Side-chain edits in a minibinder against a HEAT repeat protein

The binder covered a helical surface of a HEAT repeat domain-containing protein from a Dehalococcoidia bacterium. Phenylalanine, methionine and leucine side chains lay there among arginines, lysines and acidic residues.

Target sequence: MKDIAELTKQLGEKDSGMRRSAAELLGSTADETVIDALIPVLKDENRFVRQEAVLALKKIGGSRAAEHLTQALNTEKNEFVRDFIKMALERLQSKESASS

Starting binder, 93 residues: MEIERLEREARRLLAEVKRIARRIEREQGVPLLDYGAETDEEIDDMLMEAARKLGELLEEVEGTDLAAAATIRRLMRTIRQAYDVLQRIRRLQ

In silico complex, binder last:
Amino acid sequence: MKDIAELTKQLGEKDSGMRRSAAELLGSTADETVIDALIPVLKDENRFVRQEAVLALKKIGGSRAAEHLTQALNTEKNEFVRDFIKMALERLQSKESASS
Amino acid sequence: MEIERLEREARRLLAEVKRIARRIEREQGVPLLDYGAETDEEIDDMLMEAARKLGELLEEVEGTDLAAAATIRRLMRTIRQAYDVLQRIRRLQ
């Protein structure tokens, strides 16, 4: 199993499939420490890598993830990715209202 | 009454999502939905994962299979409708 440091390095690979895979696996850690590594992936040149970063941040959750997704929505131009960010934010907001 | 109406609409939309998804899964040979999803979180995850997969599939077929592309777009719209209704229900509770 690759650790977080190895996966963070993989986020810089030339192959977009490798970057997507790294983002997916980092999101599966459910570890807030990886949020900082995923933030630049929200600006990846490949839209499917950007969508994977959105999913990863949604899986991790928390106010920091929601904050960065909101910021990403301000700069994202692809309508499918924008809609995906909105879905993630709506879900995260639902989880916050249910916290006790 | 508003929540009960929205719950009926959500059930109708989710049934439609499943019906269209089964058709695409058969025709394209790819899994789209976790039909065992039961909790609110599982259903939301199921819908988001399906939307992601459909975006990729649409790119593969859009230039070669117009009927499949149209069906995929219809499922994407139905998924979004279902998701919106579910979030409205949660905001009213």

The binder faced this surface with its second and third helices. Binding was never measured, and every structure and outcome here came from computational prediction. Each mutant was built from, and compared with, the best design so far, called the parent.

1. With Glu59 to Asp and Ala67 to Glu in the binder, the predicted binding verdict was steady. The shorter Asp59 kept the salt bridge to the target's Arg47 but stopped packing against that residue and the target's Phe48. Position 67 made no lasting contact either way. Neither edit was kept.

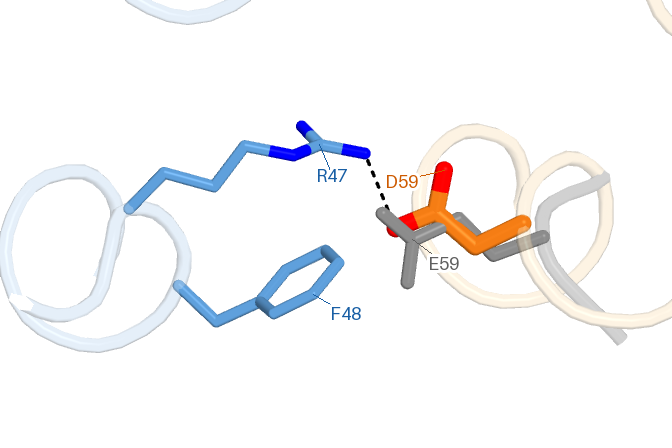
Glu59 to Asp beside the target's Arg47 and Phe48, with the old side chain gray, the new one orange and target residues blue. Throughout, dashed lines are the polar contacts of just the one model drawn; the text counts only contacts that most of the models share.

2. The mutant with Ala51 to Met and Arg90 to His was predicted to be affinity-enhancing. Alanine had made no stable contact, whereas the longer, nonpolar Met51 reached the target's Met87. Arg90 had sat near the like charge of the target's Arg91, while His90 only grazed the target's Ser94. Added packing, reduced repulsion or both may have helped. This mutant became the parent.

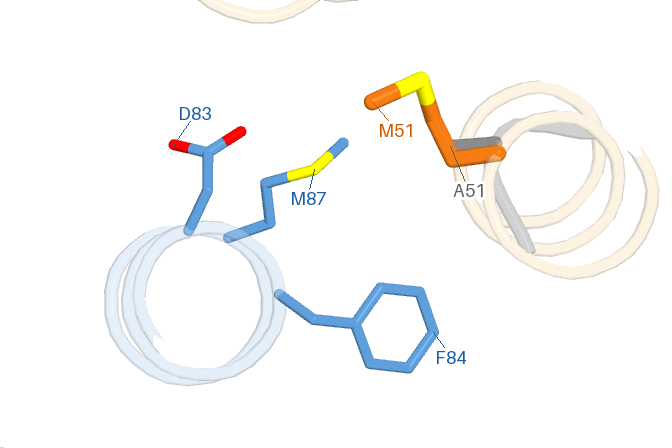
Ala51 to Met, with the target's Asp83, Phe84 and Met87.

3. After Glu49 to Leu and Asp84 to Asn, predicted affinity held. Position 49 only brushed the target's Leu55 with either side chain. Asn84 removed a negative charge near the target's Glu90, and the binder's Met48 picked up the target's Leu55. These changes brought no clear net gain, and the parent stayed.

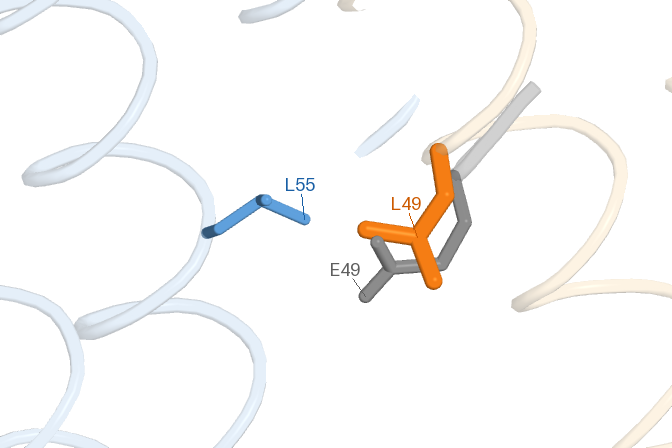
Glu49 to Leu beside the target's Leu55.

4. With Asp44 to Lys and Met48 to Phe, the modelled interface was far worse than the parent's. Lys44 replaced a salt bridge to the target's Arg91 with a like-charge pairing. Phe48 kept methionine's contacts with the target's Lys58, Phe84, Met87 and Ala88 and added Leu55. Repulsion or the poorer fit of a rigid ring could have outweighed that addition. Both edits were dropped.

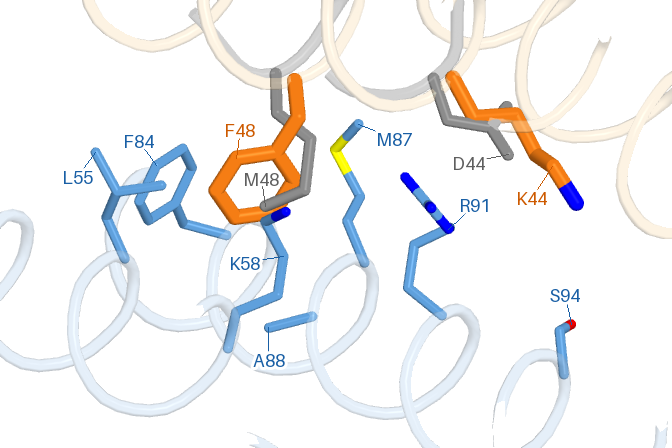
Met48 to Phe and Asp44 to Lys, with target residues including Lys58, Phe84, Met87 and Arg91.

5. When introduced together, Gly55 to Val and Glu59 to Asp had little effect on predicted binding. Glycine had hardly met the target, whereas valine lay against its Phe48, Phe80 and Phe84. Asp59 stayed on the target's Phe48 and formed a salt bridge with its Arg47, but the binder's Met48 lost the target's Ala88. The extra contacts gave no clear advantage, so the parent remained.

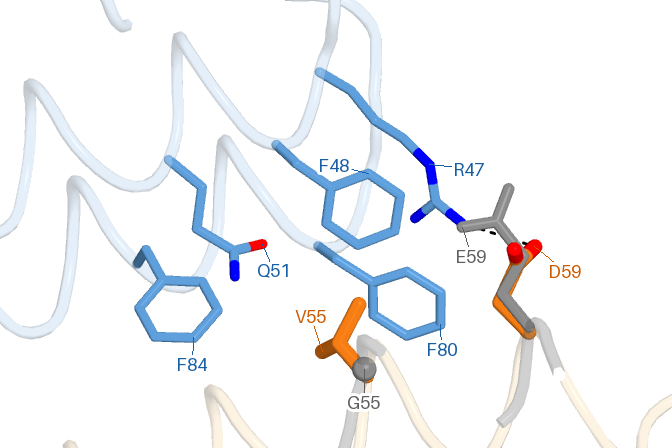
Gly55 to Val and Glu59 to Asp, with the target's Arg47, Phe48, Gln51, Phe80 and Phe84.

6. For the binder carrying Asp44 to Lys and Arg91 to Glu, predicted association was disfavored relative to the parent. Lys44 gave up the packing and salt bridge with the target's Arg91 and hydrogen-bonded to its Ser94. The binder's own position 91 had no lasting contact in either form. A positive charge at 44 plausibly suited this basic region poorly, and the mutant was set aside.

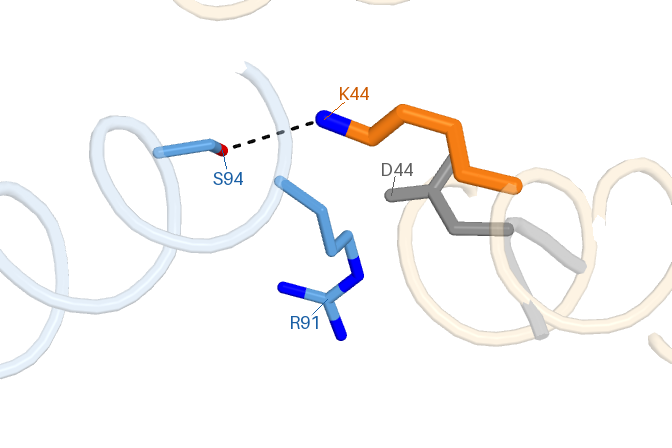
Asp44 to Lys, with the target's Arg91 and Ser94.

7. For Asp44 to Ser with Gly63 to Glu, the computed verdict was improved binding. The small, neutral Ser44 still rested on the target's Arg91, while the binder's Asp45 took over the salt bridge and its Tyr83 added packing there. The binder's Gln87 lost a hydrogen bond to the target's Ser94, and loop position 63 stayed clear of the target. The Asp45 bridge had also appeared in both Lys44 mutants, so it alone could not explain the gain. Both edits were carried forward.

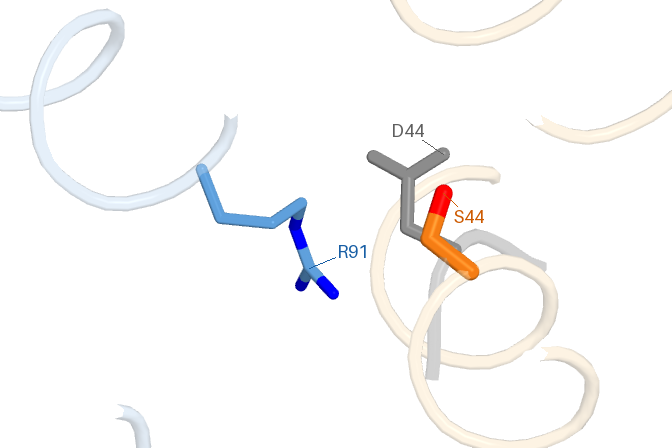
Asp44 to Ser beside the target's Arg91.

8. The mutant with Met51 to Thr and Glu56 to Trp was predicted to be strongly affinity-lowering. The shorter Thr51 kept the target's Phe84 but lost its Met87. Trp56 lay against the target's Arg20 and Phe48, but could not reproduce glutamate's salt bridge to Arg20. Either loss may have mattered, and neither edit was retained.

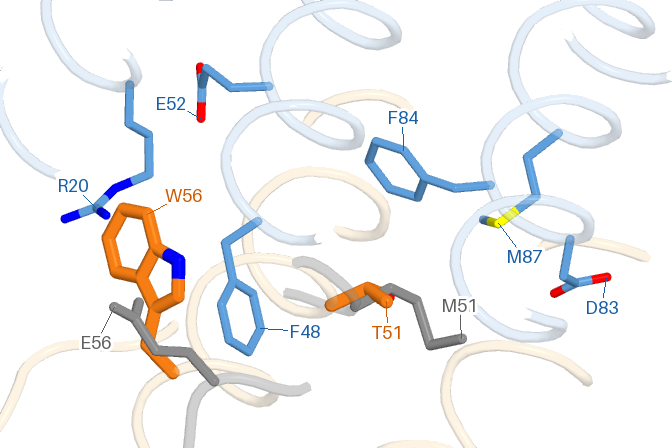
Glu56 to Trp and Met51 to Thr, with target residues including Arg20, Phe48, Phe84 and Met87.

9. As a result of Met76 to Val and Tyr83 to Gln, predicted affinity fell sharply. In the parent, Met76 had rested on the target's Phe80, while Tyr83 had packed against the target's Met87 and Arg91 and hydrogen-bonded to the Met87 backbone. Smaller side chains perhaps weakened both footholds, but the mutant could not be placed reliably, leaving its contacts unknown. It was discarded.

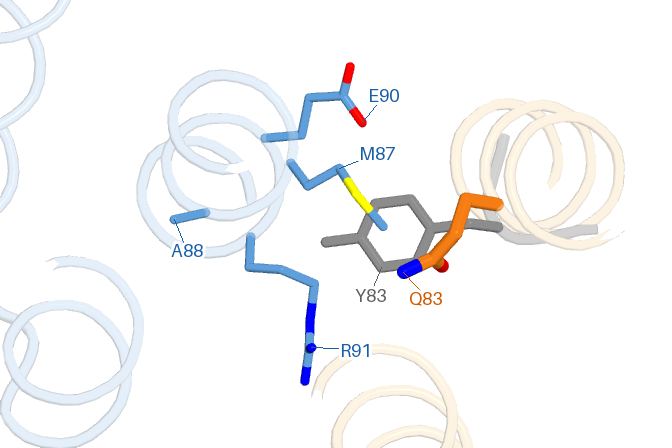
Tyr83 to Gln, laid onto the earlier design's pose, with the target's Met87, Ala88, Glu90 and Arg91.

10. With Met1 to Ser and Arg52 to Pro, the modelled interface was better than the parent's. Position 1 made no lasting contact. Arg52 had formed a salt bridge with the target's Glu52 but also lay near its positive Arg20. Pro52 shed both interactions, kept the target's Phe84 and added its Gln51. Nearby, the binder's Met48 gained the target's Leu55 and Lys58, and its Glu49 gained Leu55. Proline usually strains a helix, but less repulsion and closer packing may have compensated. This mutant became the parent.

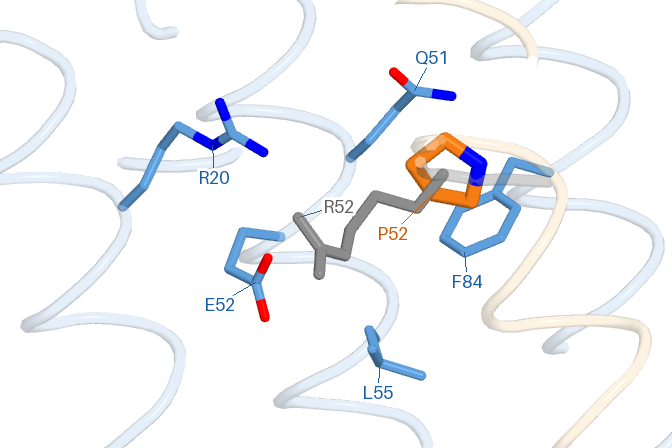
Arg52 to Pro, with the target's Arg20, Gln51, Glu52, Leu55 and Phe84.

11. Once introduced, Pro52 to Trp and Glu56 to Asp severely impaired predicted binding. No dependable binding geometry emerged. Tryptophan may have been too bulky where proline had met the target's Gln51 and Phe84, or aspartate too short to reach the target's Arg20. The parent was retained.

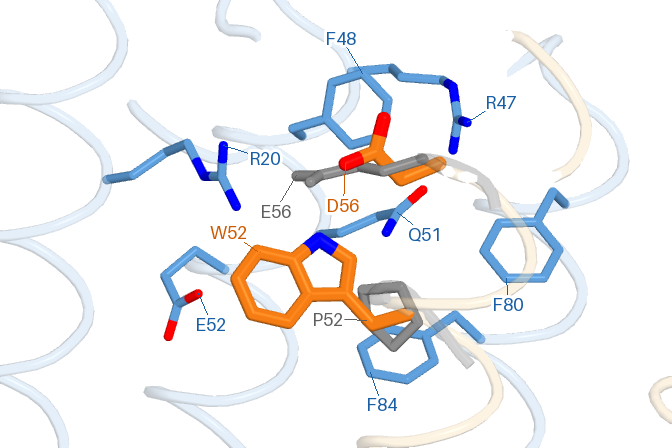
Pro52 to Trp and Glu56 to Asp, with target residues including Arg20, Phe48, Gln51 and Phe84.

12. For the binder carrying Gly55 to Glu and Tyr83 to Arg, predicted association was heavily disfavored. Its position on the target was again uncertain. In the parent's arrangement, Glu55 would have put a charge beside the target's Phe48, and Arg83 would have traded the tyrosine ring for a positive charge near the target's Arg91. Either could have been costly, and both were dropped.

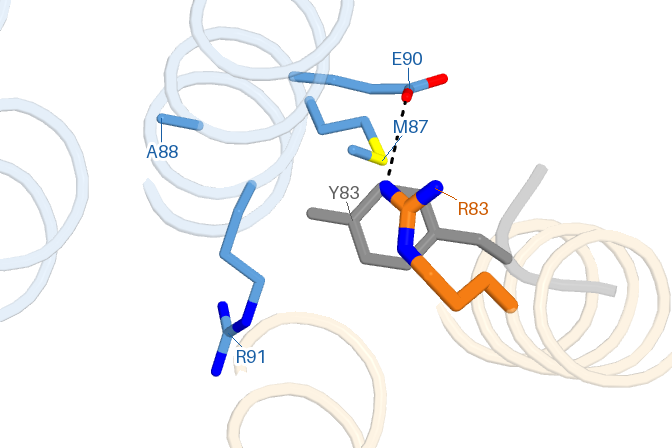
Tyr83 to Arg, with the target's Met87, Ala88, Glu90 and Arg91.

13. For Tyr83 to Leu with Gln87 to Val, the computed verdict was worsened binding. Leu83 still touched the target's Met87 but lost the backbone hydrogen bond and the packing on its Arg91. Val87 also settled on the target's Met87, whereas glutamine had only skimmed its Glu90, Arg91 and Ser94. The binder shifted, and its Ser44, Met48 and Met51 each lost a contact while others formed. Nonpolar packing apparently did not replace tyrosine's ring and hydroxyl. The parent stayed.

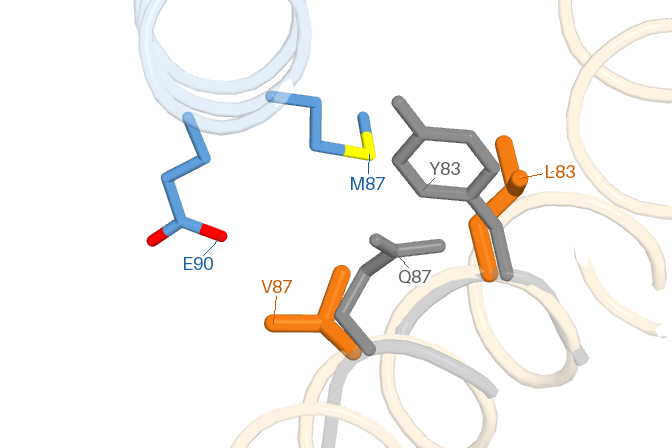
Tyr83 to Leu and Gln87 to Val, with the old binder laid onto the new pose, beside the target's Met87 and Glu90.

14. The mutant with Gly55 to Gln and Arg80 to Trp was modelled as strongly affinity-lowering. Gln55 gained a hydrogen bond to the target's Gln51 and packing on its Phe80, though the binder's Met51 lost the target's Phe84. Trp80 still lay on the target's Asp83 and Met87 but forfeited arginine's salt bridges to Asp83 and Glu90, a plausible source of the decline. Neither edit was kept.

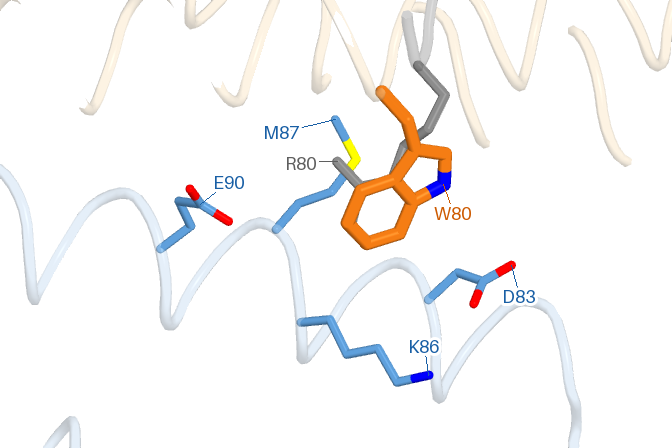
Arg80 to Trp, with the target's Asp83, Lys86, Met87 and Glu90.

15. Following Ser44 to Ala and Met51 to His, predicted affinity dropped steeply. Ala44 still touched the target's Arg91. His51 kept the target's Phe84 and Met87 and added its Phe80, while the binder's Met48 lost the target's Leu55. The contacts did little to explain so large a fall, though a polar ring may have suited this oily patch poorly. The mutant was rejected.

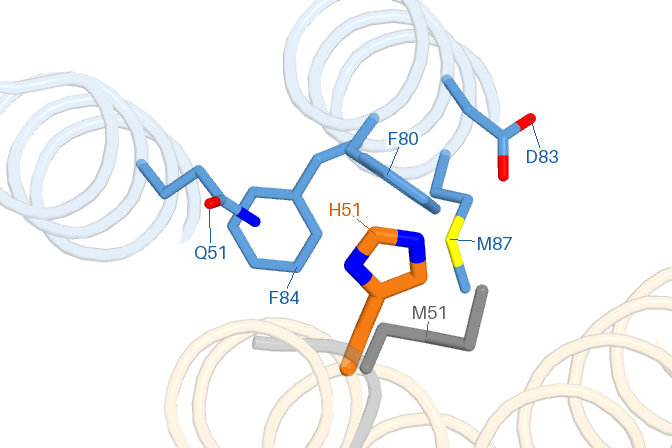
Met51 to His, with target residues including Phe80, Phe84 and Met87.

16. With Met48 to Gln and Asp84 to Thr, the modelled interface was much poorer than the parent's, and no trustworthy placement was found. Met48 had nestled among the target's Leu55, Lys58, Phe84, Met87 and Ala88, where a polar amide would probably be costly to bury. Neutralizing position 84, near the target's Glu90, had been tolerated in mutant 3, pointing tentatively to Gln48. Both edits were dropped.

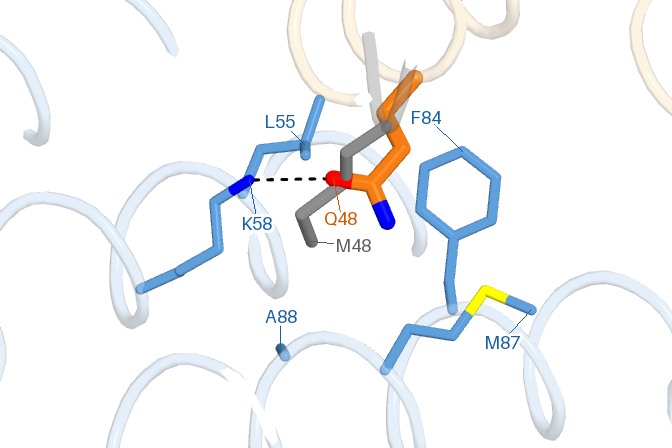
Met48 to Gln, with the target's Leu55, Lys58, Phe84, Met87 and Ala88.

17. When introduced into the parent, Met48 to His and Glu56 to Asn greatly impaired predicted binding. His48 hydrogen-bonded to the target's Lys58 and Phe84 backbone and kept most of methionine's packing, except on Leu55. Asn56 stayed on the target's Phe48 but lost the salt bridge to its Arg20. The binder's Ser44 and Tyr83 also stopped packing on the target's Arg91. The new hydrogen bonds apparently did not offset these losses, and the parent stood.

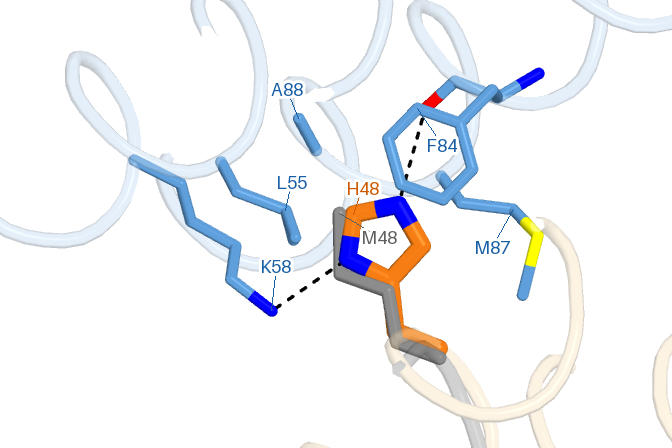
Met48 to His, with the target's Leu55, Lys58, Phe84, Met87 and Ala88.

The best design overall was mutant 10, which carried Met1 to Ser, Asp44 to Ser, Ala51 to Met, Arg52 to Pro, Gly63 to Glu and Arg90 to His. Its interface was modelled with confidence, and it was predicted to bind far better than the starting binder.

Final sequence: SEIERLEREARRLLAEVKRIARRIEREQGVPLLDYGAETDEEISDMLMEAMPKLGELLEEVEETDLAAAATIRRLMRTIRQAYDVLQRIHRLQ

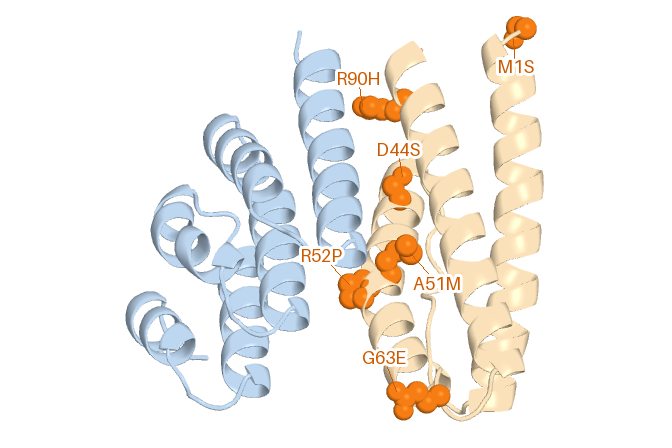
The final complex, with the target pale blue, the binder pale orange and side chains that differ from the start as orange spheres.

Because edits came in pairs, the preferences at single positions remained inferences. The predictions favored flexible, nonpolar methionines at binder positions 48 and 51, covering the target's Phe84 and Met87, with a compact proline beside them at 52. They favored tyrosine at binder position 83, which supplied both packing and a backbone hydrogen bond at the target's Met87. Binder Met76 covered the target's Phe80.

Around this core, the favored design matched charges: binder Glu56 with target Arg20, an acid at binder 59 with target Arg47, binder Arg80 with target Asp83 and Glu90, and binder Glu41 and Asp45 with target Arg91, with Asp45 also reaching target Lys58. Serine suited binder position 44, and histidine suited 90.

On these predictions, a binder for this surface should avoid positive charges facing the target's Arg20 and Arg91, polar or aromatic replacements for the two central methionines, a bulky residue at 52, and the loss of its Glu56, Arg80 or Tyr83.